The target was a DinB family protein from Micrococcales: MGRVEGSWRQATDRASALPDGAVDVSVEGEWCFSQTLRHLVFATGAWLSRGIQGAEEPFHPLGQPRAGWEDDGVDLAFFASTPPPYEEMPAVRSERLAQVREFLASVDDAGLDEERRHPWSPEYPETVRSCFHVILEEEWEHLRYALRDLDALDDAAAQGR

The starting design was a 63-residue minibinder: MKRYIFDDGFVVDASDEDAPPPDRTSEDLDEYMRRWLEENPDPSAVQLEIAFELLAEGPPVEQ

Predicted starting complex, target first:
């Protein structure tokens, strides 16, 4: 078995090559791949669009907040109550990550020090830099779990499931 | 700008001051990045750009 590949482009390509429905399979109780993408779309809205940019409409309706976040001023009715067709998720996800990278490329170290507020606990201080750090942590953590789960799904497919 | 190649072939282009720790095995890569994030709460713009590029696309293709 080869080494696990380590980027979202590669993970998305692997997921797209699996049999239909595989992206909706939970491995060992983890979020399925589709749900992971929905969460990361939400997290980018929270930390880039609201936290860094102060956008009035920071979220995408295909995002999915974590359970228990309804008390933090997030209107759960805004988000799709039924999972979207997976085919819609890669483009939305890719656009959100591209927005993160484009904004980061426009900012220097002084800009990273500008003050911001936590997106749902505004009494808690942040900076542009700390918001990017949260985004990076979310992206990396979920990528590693996604790659592990894709390996398990690939193994199941190879065995004829 | 220097090129750092990890034990698993993972590649980073950075200045010496911005370079992530170079000595990792492939099994340690997941733990390396998790620890890096925890131990570097104030990354530079260059460090962030490199991290997001590797995360999104993987290492750049060298000419």
């Amino acid at each position: 078995m080869g080494r696990v590949e380590g980027s979202w482009r590669q993970a998305t390509d692997r997921a797209s090559a699996l049999p239909d429905g595989a992206v909706d399979v939970s491995v060992e109780g983890e979020w399925c791949f589709s749900q992971t993408l929905r969460h990361l779309v939400f997290a980018t809205g929270a930390w880039l669009s609201r936290g860094i940019q102060g956008a009035e409409e920071p979220f995408h309706p295909l995002g999915q907040p974590r359970a228990g976040w309804e008390d933090d001023g997030v209107d759960l009715a805004f988000f799709a109550s039924t999972p979207p067709p997976y085919e819609e998720m890669p483009a939305v996800r890719s656009e959100r990550l591209a927005q993160v990278r484009e904004f980061l490329a426009s900012v220097d170290d002084a800009g990273l020090d500008e003050e911001r507020r936590h997106p749902w606990s505004p009494e808690y201080p942040e900076t542009v830099r700390s918001c990017f750090h949260v985004i990076l942590e979310e992206e990396w953590e979920h990528l590693r779990y996604a790659l592990r789960d894709l390996d398990a799904l690939d193994d199941a497919a190879a065995q004829g499931r | 700008m220097k090129r750092y190649i990890f034990d698993d072939g993972f590649v980073v282009d950075a200045s010496d001051e911005d370079a992530p720790p170079p000595d990792r095995t492939s099994e340690d890569l997941d733990e390396y990045m998790r620890r890096w994030l925890e131990e570097n709460p104030d990354p530079s713009a260059v460090q962030l750009e490199i991290a997001f590029e590797l995360l999104a696309e993987g290492p750049p293709v060298e000419q």

The site was mostly helical, with a hydrophobic surface that included target L97, V100, L104, F132, L136 and W140, bordered by charged residues such as R9, R101, D109 and R129. The binder met it with two helices and the loop between them. Every structure and outcome described here was computed rather than measured. Each mutant was made from the best binder so far, the baseline, and compared with it.

The first mutant, F52Q/A56I, changed the binder's second helix. F52 had nestled among target V100, L104, F132, I135 and L136, while A56 touched L97 and R101 and made a backbone hydrogen bond to R9. The predicted effect on affinity was strongly detrimental. No reliable bound arrangement emerged, and the pairing left each mutation's share unclear.

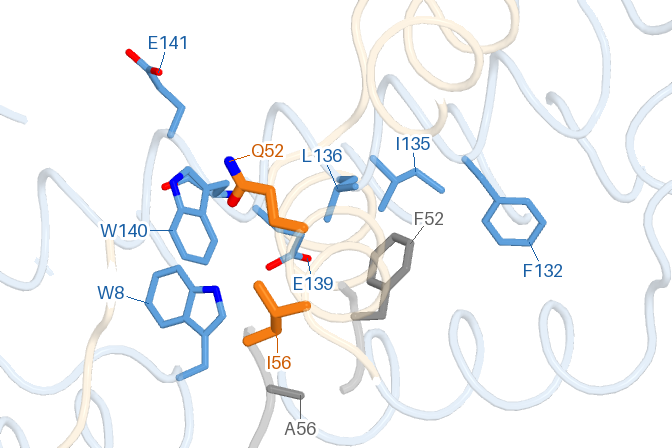
F52Q/A56I is overlaid on the baseline pose near target F132, I135 and L136, with old side chains gray, new ones orange and target residues blue. Here and below, any dashes link polar atoms that lie close in one sampled model; the text counts only contacts that most of the models share.

A56P put proline in place of that same alanine beside target L97 and R101. In the model, it rendered the binder far less sticky, with no dependable pose. Proline lacks a backbone NH and may have distorted the helix where it bonded to target R9.

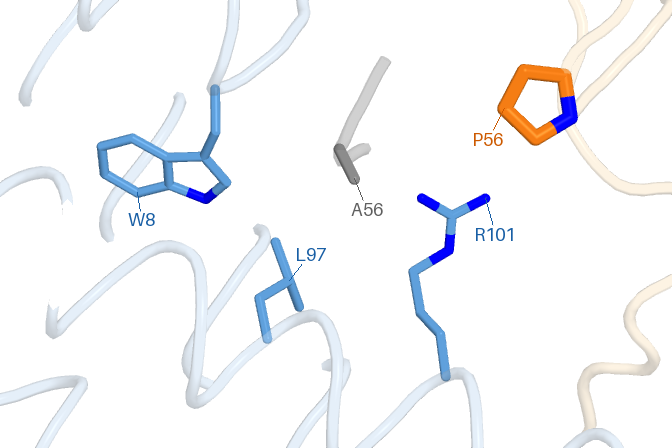
A56P is laid onto the baseline pose beside target W8, L97 and R101.

L55K replaced a second-helix leucine that lay against target W8, E139 and W140 and shared a backbone hydrogen bond with W8. Relative to the baseline, it was predicted to strongly disfavor complex formation. Its contacts were uncertain, but a charged amine probably made a poor substitute for leucine against the tryptophans.

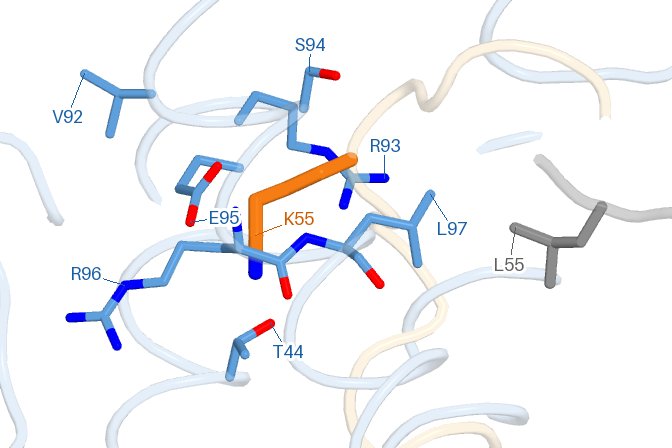
L55K is overlaid on the baseline pose, with target R93, R96 and L97.

F52N exchanged the ring lying among target V100, L104 and F132 for a short amide. The expected effect on affinity was a large loss, and the binder could not be placed reliably. Asparagine likely left this hydrophobic patch poorly covered.

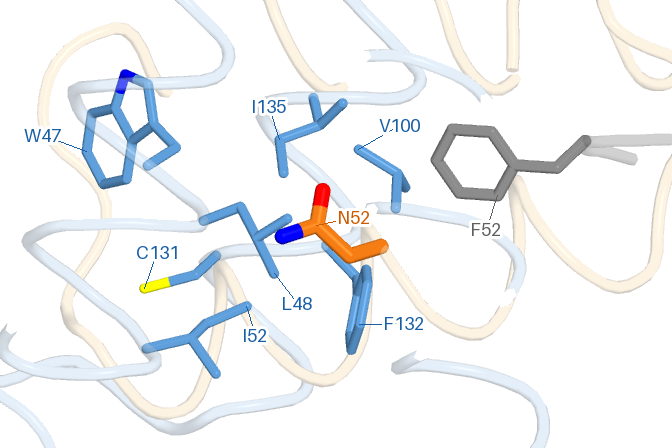
F52N is superimposed on the baseline pose, with target V100, F132 and I135.

F52Y kept the ring on that patch and added a hydroxyl. The modelled binder became much less sticky, without a trustworthy pose. Burying a hydroxyl takes extra room and a hydrogen-bond partner, and the patch may have offered neither.

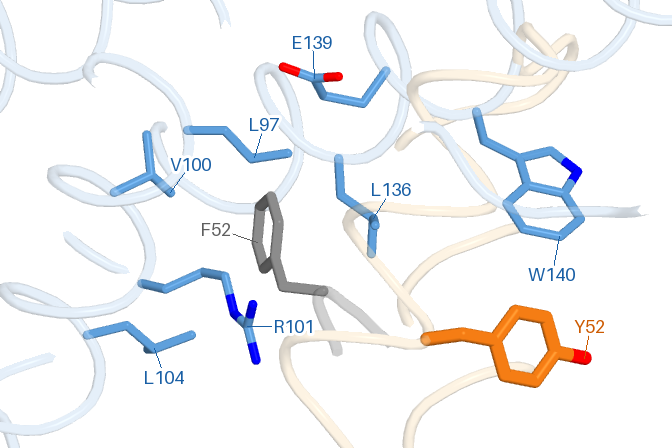
F52Y is laid onto the baseline pose near target V100, L104 and L136.

A56N introduced an amide where alanine's methyl group had met target L97 and R101. Against the baseline, predicted complex formation was heavily disfavored. No clear contacts emerged, though the result suggested a spot best suited to a small, helix-friendly residue.

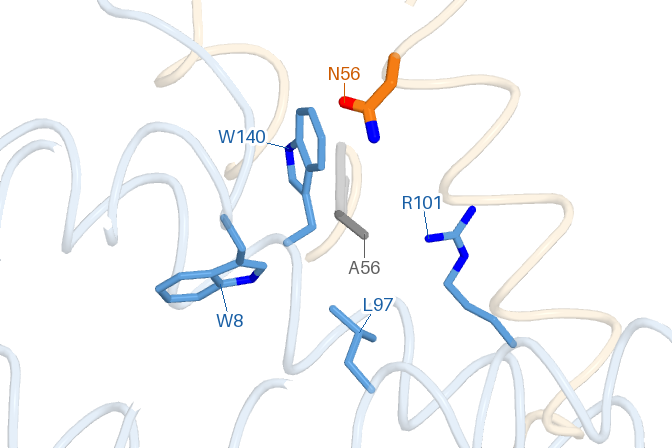
A56N is overlaid on the baseline pose near target W8, L97 and R101.

L55P swapped the leucine beside target W8 and W140 for proline. The computed effect on affinity was severely detrimental, leaving the pose unresolved. Proline could have both reduced the hydrophobic contact and bent the backbone that bonded to W8.

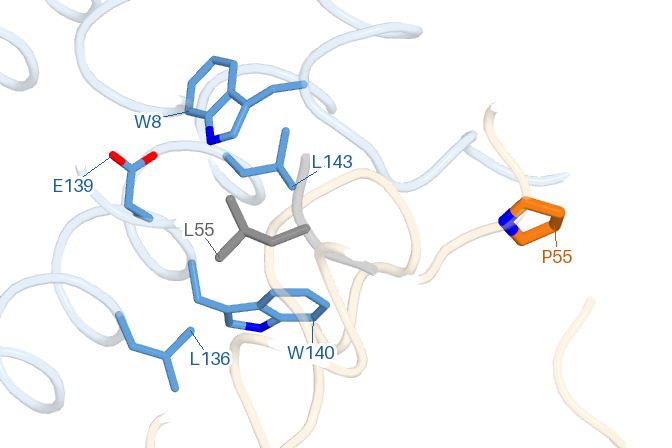
L55P is superimposed on the baseline pose beside target W8, E139 and W140.

E53W placed tryptophan at a second-helix position where glutamate had only grazed target R101. It left the binder far less sticky in the prediction, with no credible placement. So faint an original contact did not explain the loss, although the bulky ring may have been hard to accommodate.

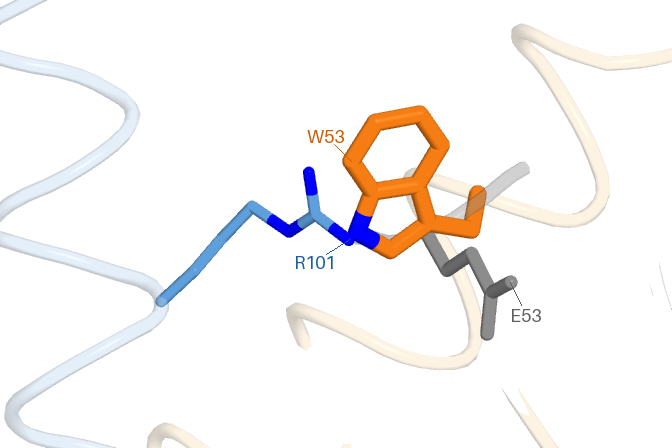
E53W is laid onto the baseline pose next to target R101.

A45Q lengthened a residue at the start of the second helix, whose backbone hydrogen-bonded to target D109. Compared with the baseline, it was expected to sharply disfavor the complex. The new geometry was uncertain, but a longer side chain might have obstructed that close backbone approach.

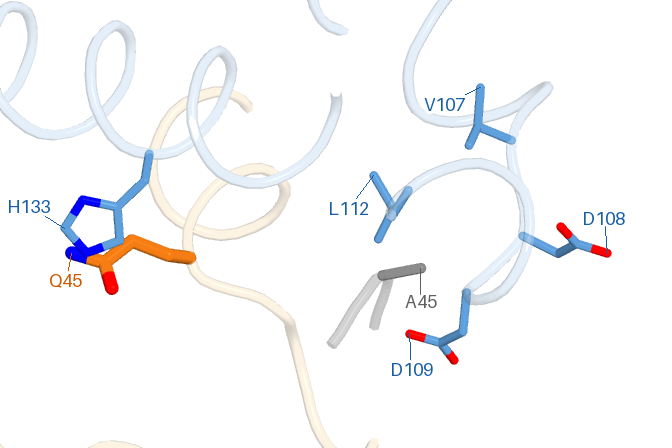
A45Q is overlaid on the baseline pose near target V107, D109 and L112.

D8I made a binder loop residue hydrophobic where aspartate had brushed target R3. Predicted affinity fell steeply, and no reliable complex emerged. The old contact was too slight to account for this.

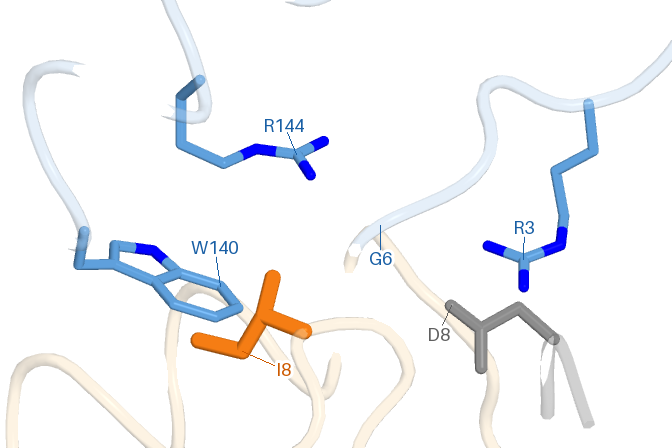
D8I is superimposed on the baseline pose, with target R3, G6 and R144.

S44Y/L55Q changed a loop serine that skimmed target D109 and L112, along with the leucine against W8, E139 and W140. Together they made the modelled binder much less sticky and its position unclear. Losing the leucine was a plausible cause, given the earlier mutants, but the tyrosine's effect was not isolated.

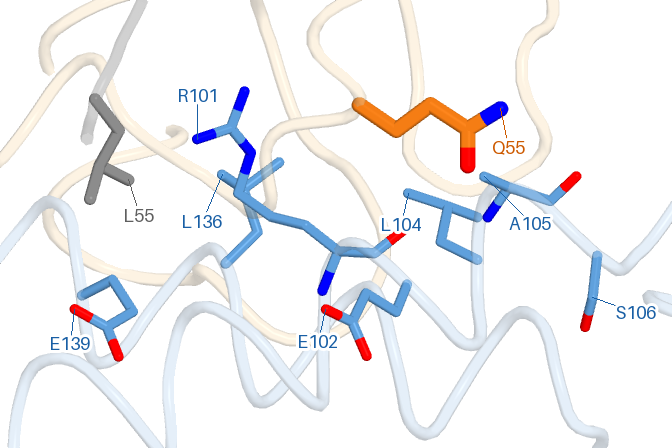
L55Q is laid onto the baseline pose, with target L104, L136 and E139.

D42K reversed a charge in the loop between the binder's helices, where aspartate had made glancing contact with target R129. Relative to the baseline, it was predicted to strongly favor complex formation, and it became the new baseline.

The lysine rested against R129. Elsewhere, binder D8 gained a salt bridge to target R101, binder D30 a hydrogen bond to W140, and binder M33 a contact with L136. Binder N40 lost its hydrogen bond to target H133, and A56 its contacts with L97 and R101. Lysine beside arginine is no charge match, so the benefit may have come from its long hydrocarbon stem, from nearby acidic target residues such as D113, or from the wider resettling.

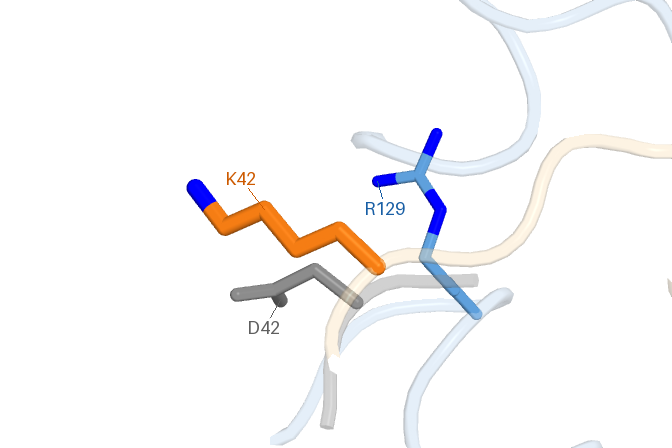
D42K is shown beside target R129.

F52N was then tried with K42 in place, again removing the ring from target V100, L104, F132, I135 and L136. The predicted effect on affinity was highly detrimental, with no dependable pose. The altered loop apparently could not compensate for the missing hydrophobic anchor.

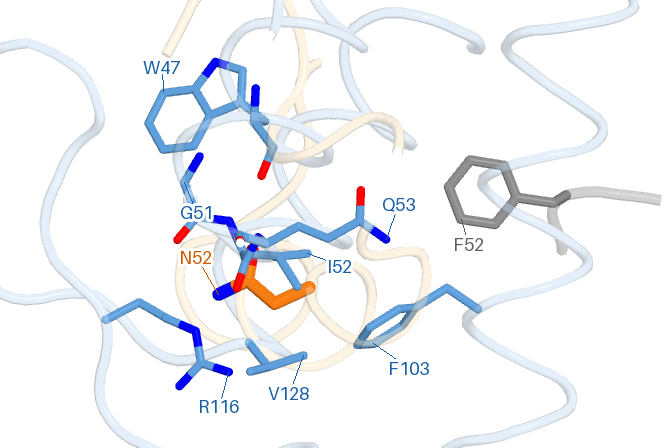
F52N is overlaid on the baseline pose, with target W47, F103 and V128.

A45D added a negative charge where the binder's backbone bonded to target D109. In the model, the binder turned far less sticky and could not be positioned with confidence. As with glutamine, crowding was a possible cause, perhaps compounded here by repulsion from target D108 and D109.

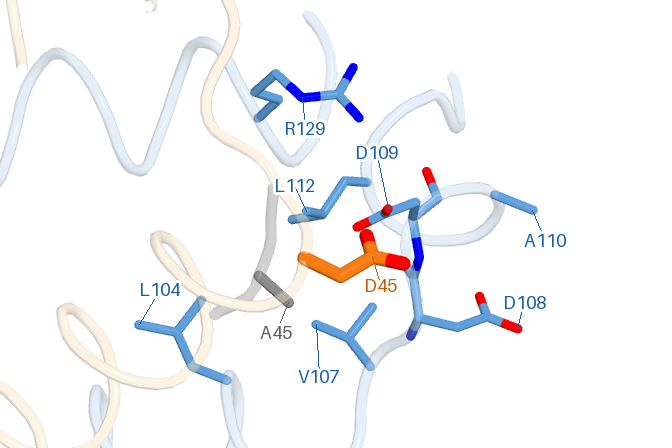
A45D is superimposed on the baseline pose near target V107, D108 and D109.

L55V shortened the leucine, which in this baseline touched target L136, E139 and W140. The computation strongly disfavored the resulting complex and gave no firm contacts. Valine has less reach and suits helices less well, so hydrophobicity alone seemed insufficient here.

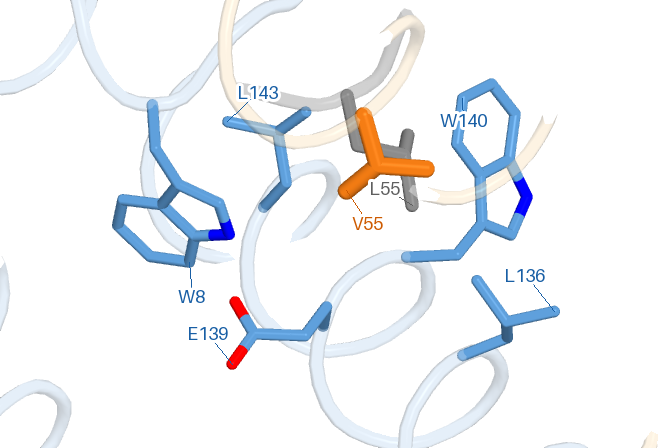
L55V is shown with target W8, L136, E139 and W140.

E49L replaced a second-helix glutamate that leaned on target L104. The expected effect on affinity was beneficial, and the mutation joined D42K in the baseline. The leucine touched both R101 and L104, and binder F10 also reached R101, while binder L37 and L55 lost contact with target E137 and L136, respectively. Leucine probably matched L104 and the hydrocarbon portion of R101 better than a carboxylate had.

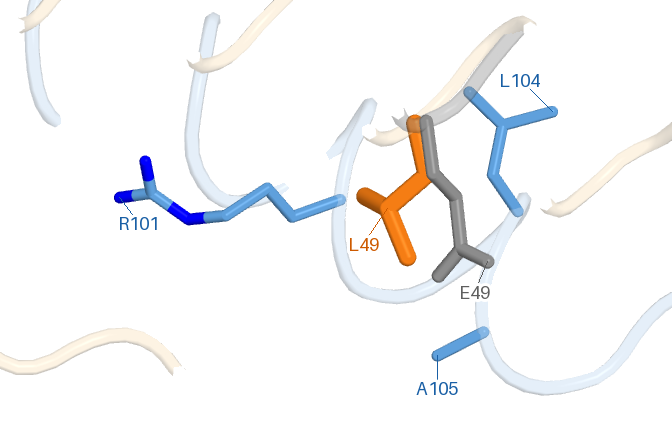
E49L is shown near target R101, L104 and A105.

D7P/W36F altered a loop residue and a first-helix residue, neither in steady contact with the target. The pair rendered the binder stickier in the prediction, and both were carried forward. P7 only brushed target R9, and F36 only grazed L136. Among other shifts, binder L49 gained contact with target A105 and F52 with R101, while target R144 lost both a salt bridge to binder D30 and a like-charge encounter with binder R34. The gain may have been indirect, and neither mutation could be credited alone.

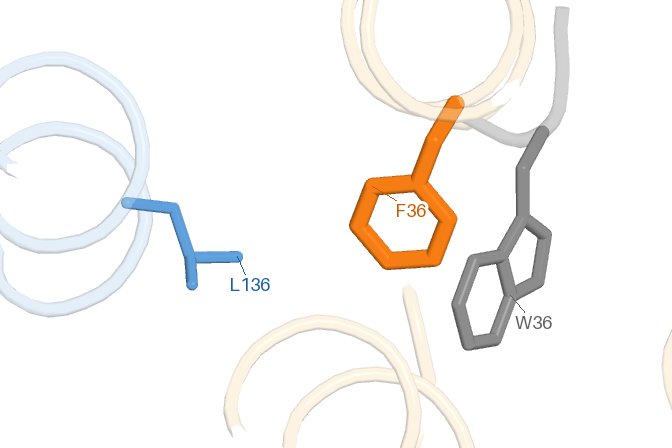
W36F is shown beside target L136.

E57Y put an aromatic ring at the end of the second helix, where glutamate had formed a salt bridge with target R9. Relative to the baseline, it was predicted to disfavor complex formation. Tyrosine made only light contact with target S7, R9, L97, A98 and R101, and binder L49 lost its hold on R101 and A105. New contacts at binder F10, A45 and A56 apparently did not repay those losses and the missing salt bridge.

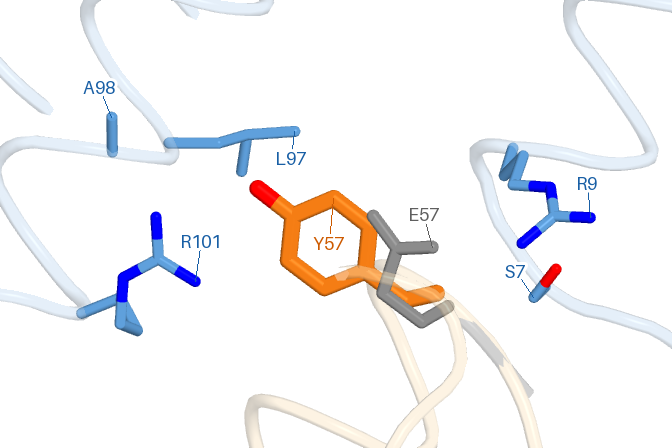
E57Y is shown among target S7, R9, L97, A98 and R101.

E53L replaced a glutamate that by now formed a salt bridge with target R101. Essentially no effect on affinity was expected, and the baseline stayed as it was. Leucine lay against R101, and small gains elsewhere included a backbone hydrogen bond from binder L37 to target H133. These contacts may have roughly offset the lost charge pair.

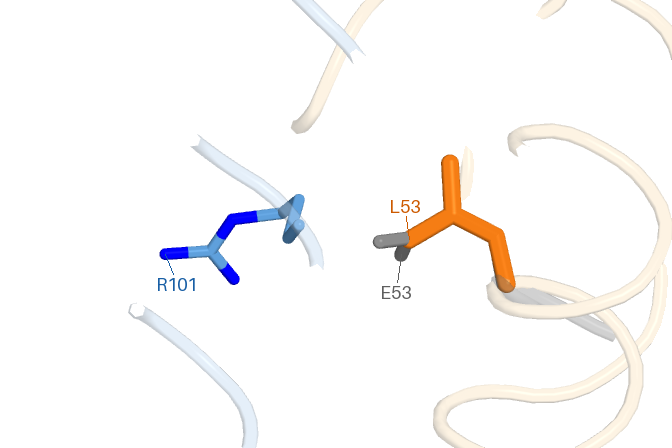
E53L is shown next to target R101.

The best design overall carried D7P/W36F/D42K/E49L and ranked far above the start, with a confidently predicted interface: MKRYIFPDGFVVDASDEDAPPPDRTSEDLDEYMRRFLEENPKPSAVQLLIAFELLAEGPPVEQ

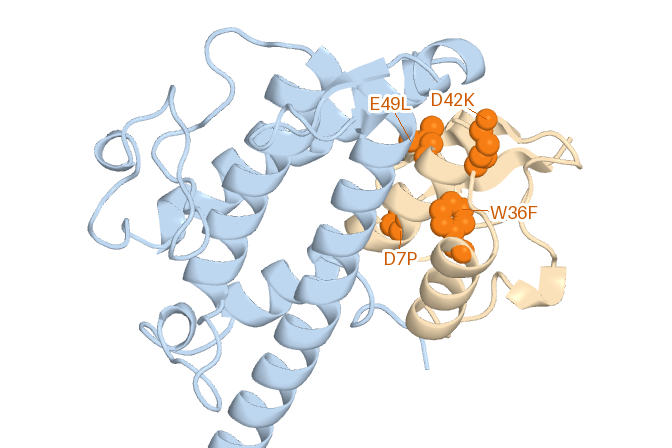
The final complex is shown with the target pale blue, the binder pale orange and the side chains that differ from the start as orange spheres.

Against this target, the predictions favored a binder whose second helix presented a closely fitted hydrophobic face. That meant phenylalanine at 52 against target V100, L104 and L136, leucines at 48 and 49 around L104, and leucine at 55 against W140. Alanine was preferred at 45 and 56, where the binder's backbone bonded to target D109 and R9. First-helix M33 and L37 also covered W140, though they, like L48, were never varied.

Around that face, the predictions favored lysine at binder 42, which in the final complex lay along target R129 and formed a salt bridge with D113. They also favored acidic residues at binder 8 and 57, paired with target R101 and R9, and the combination of P7 and F36. Position 53 accepted glutamate or leucine. The changes to avoid were polar groups at 52, even tyrosine's hydroxyl, along with lysine or valine at 55, proline at 55 or 56, larger residues at 45 or 56, isoleucine at 8, and bulky aromatics at 53 or 57.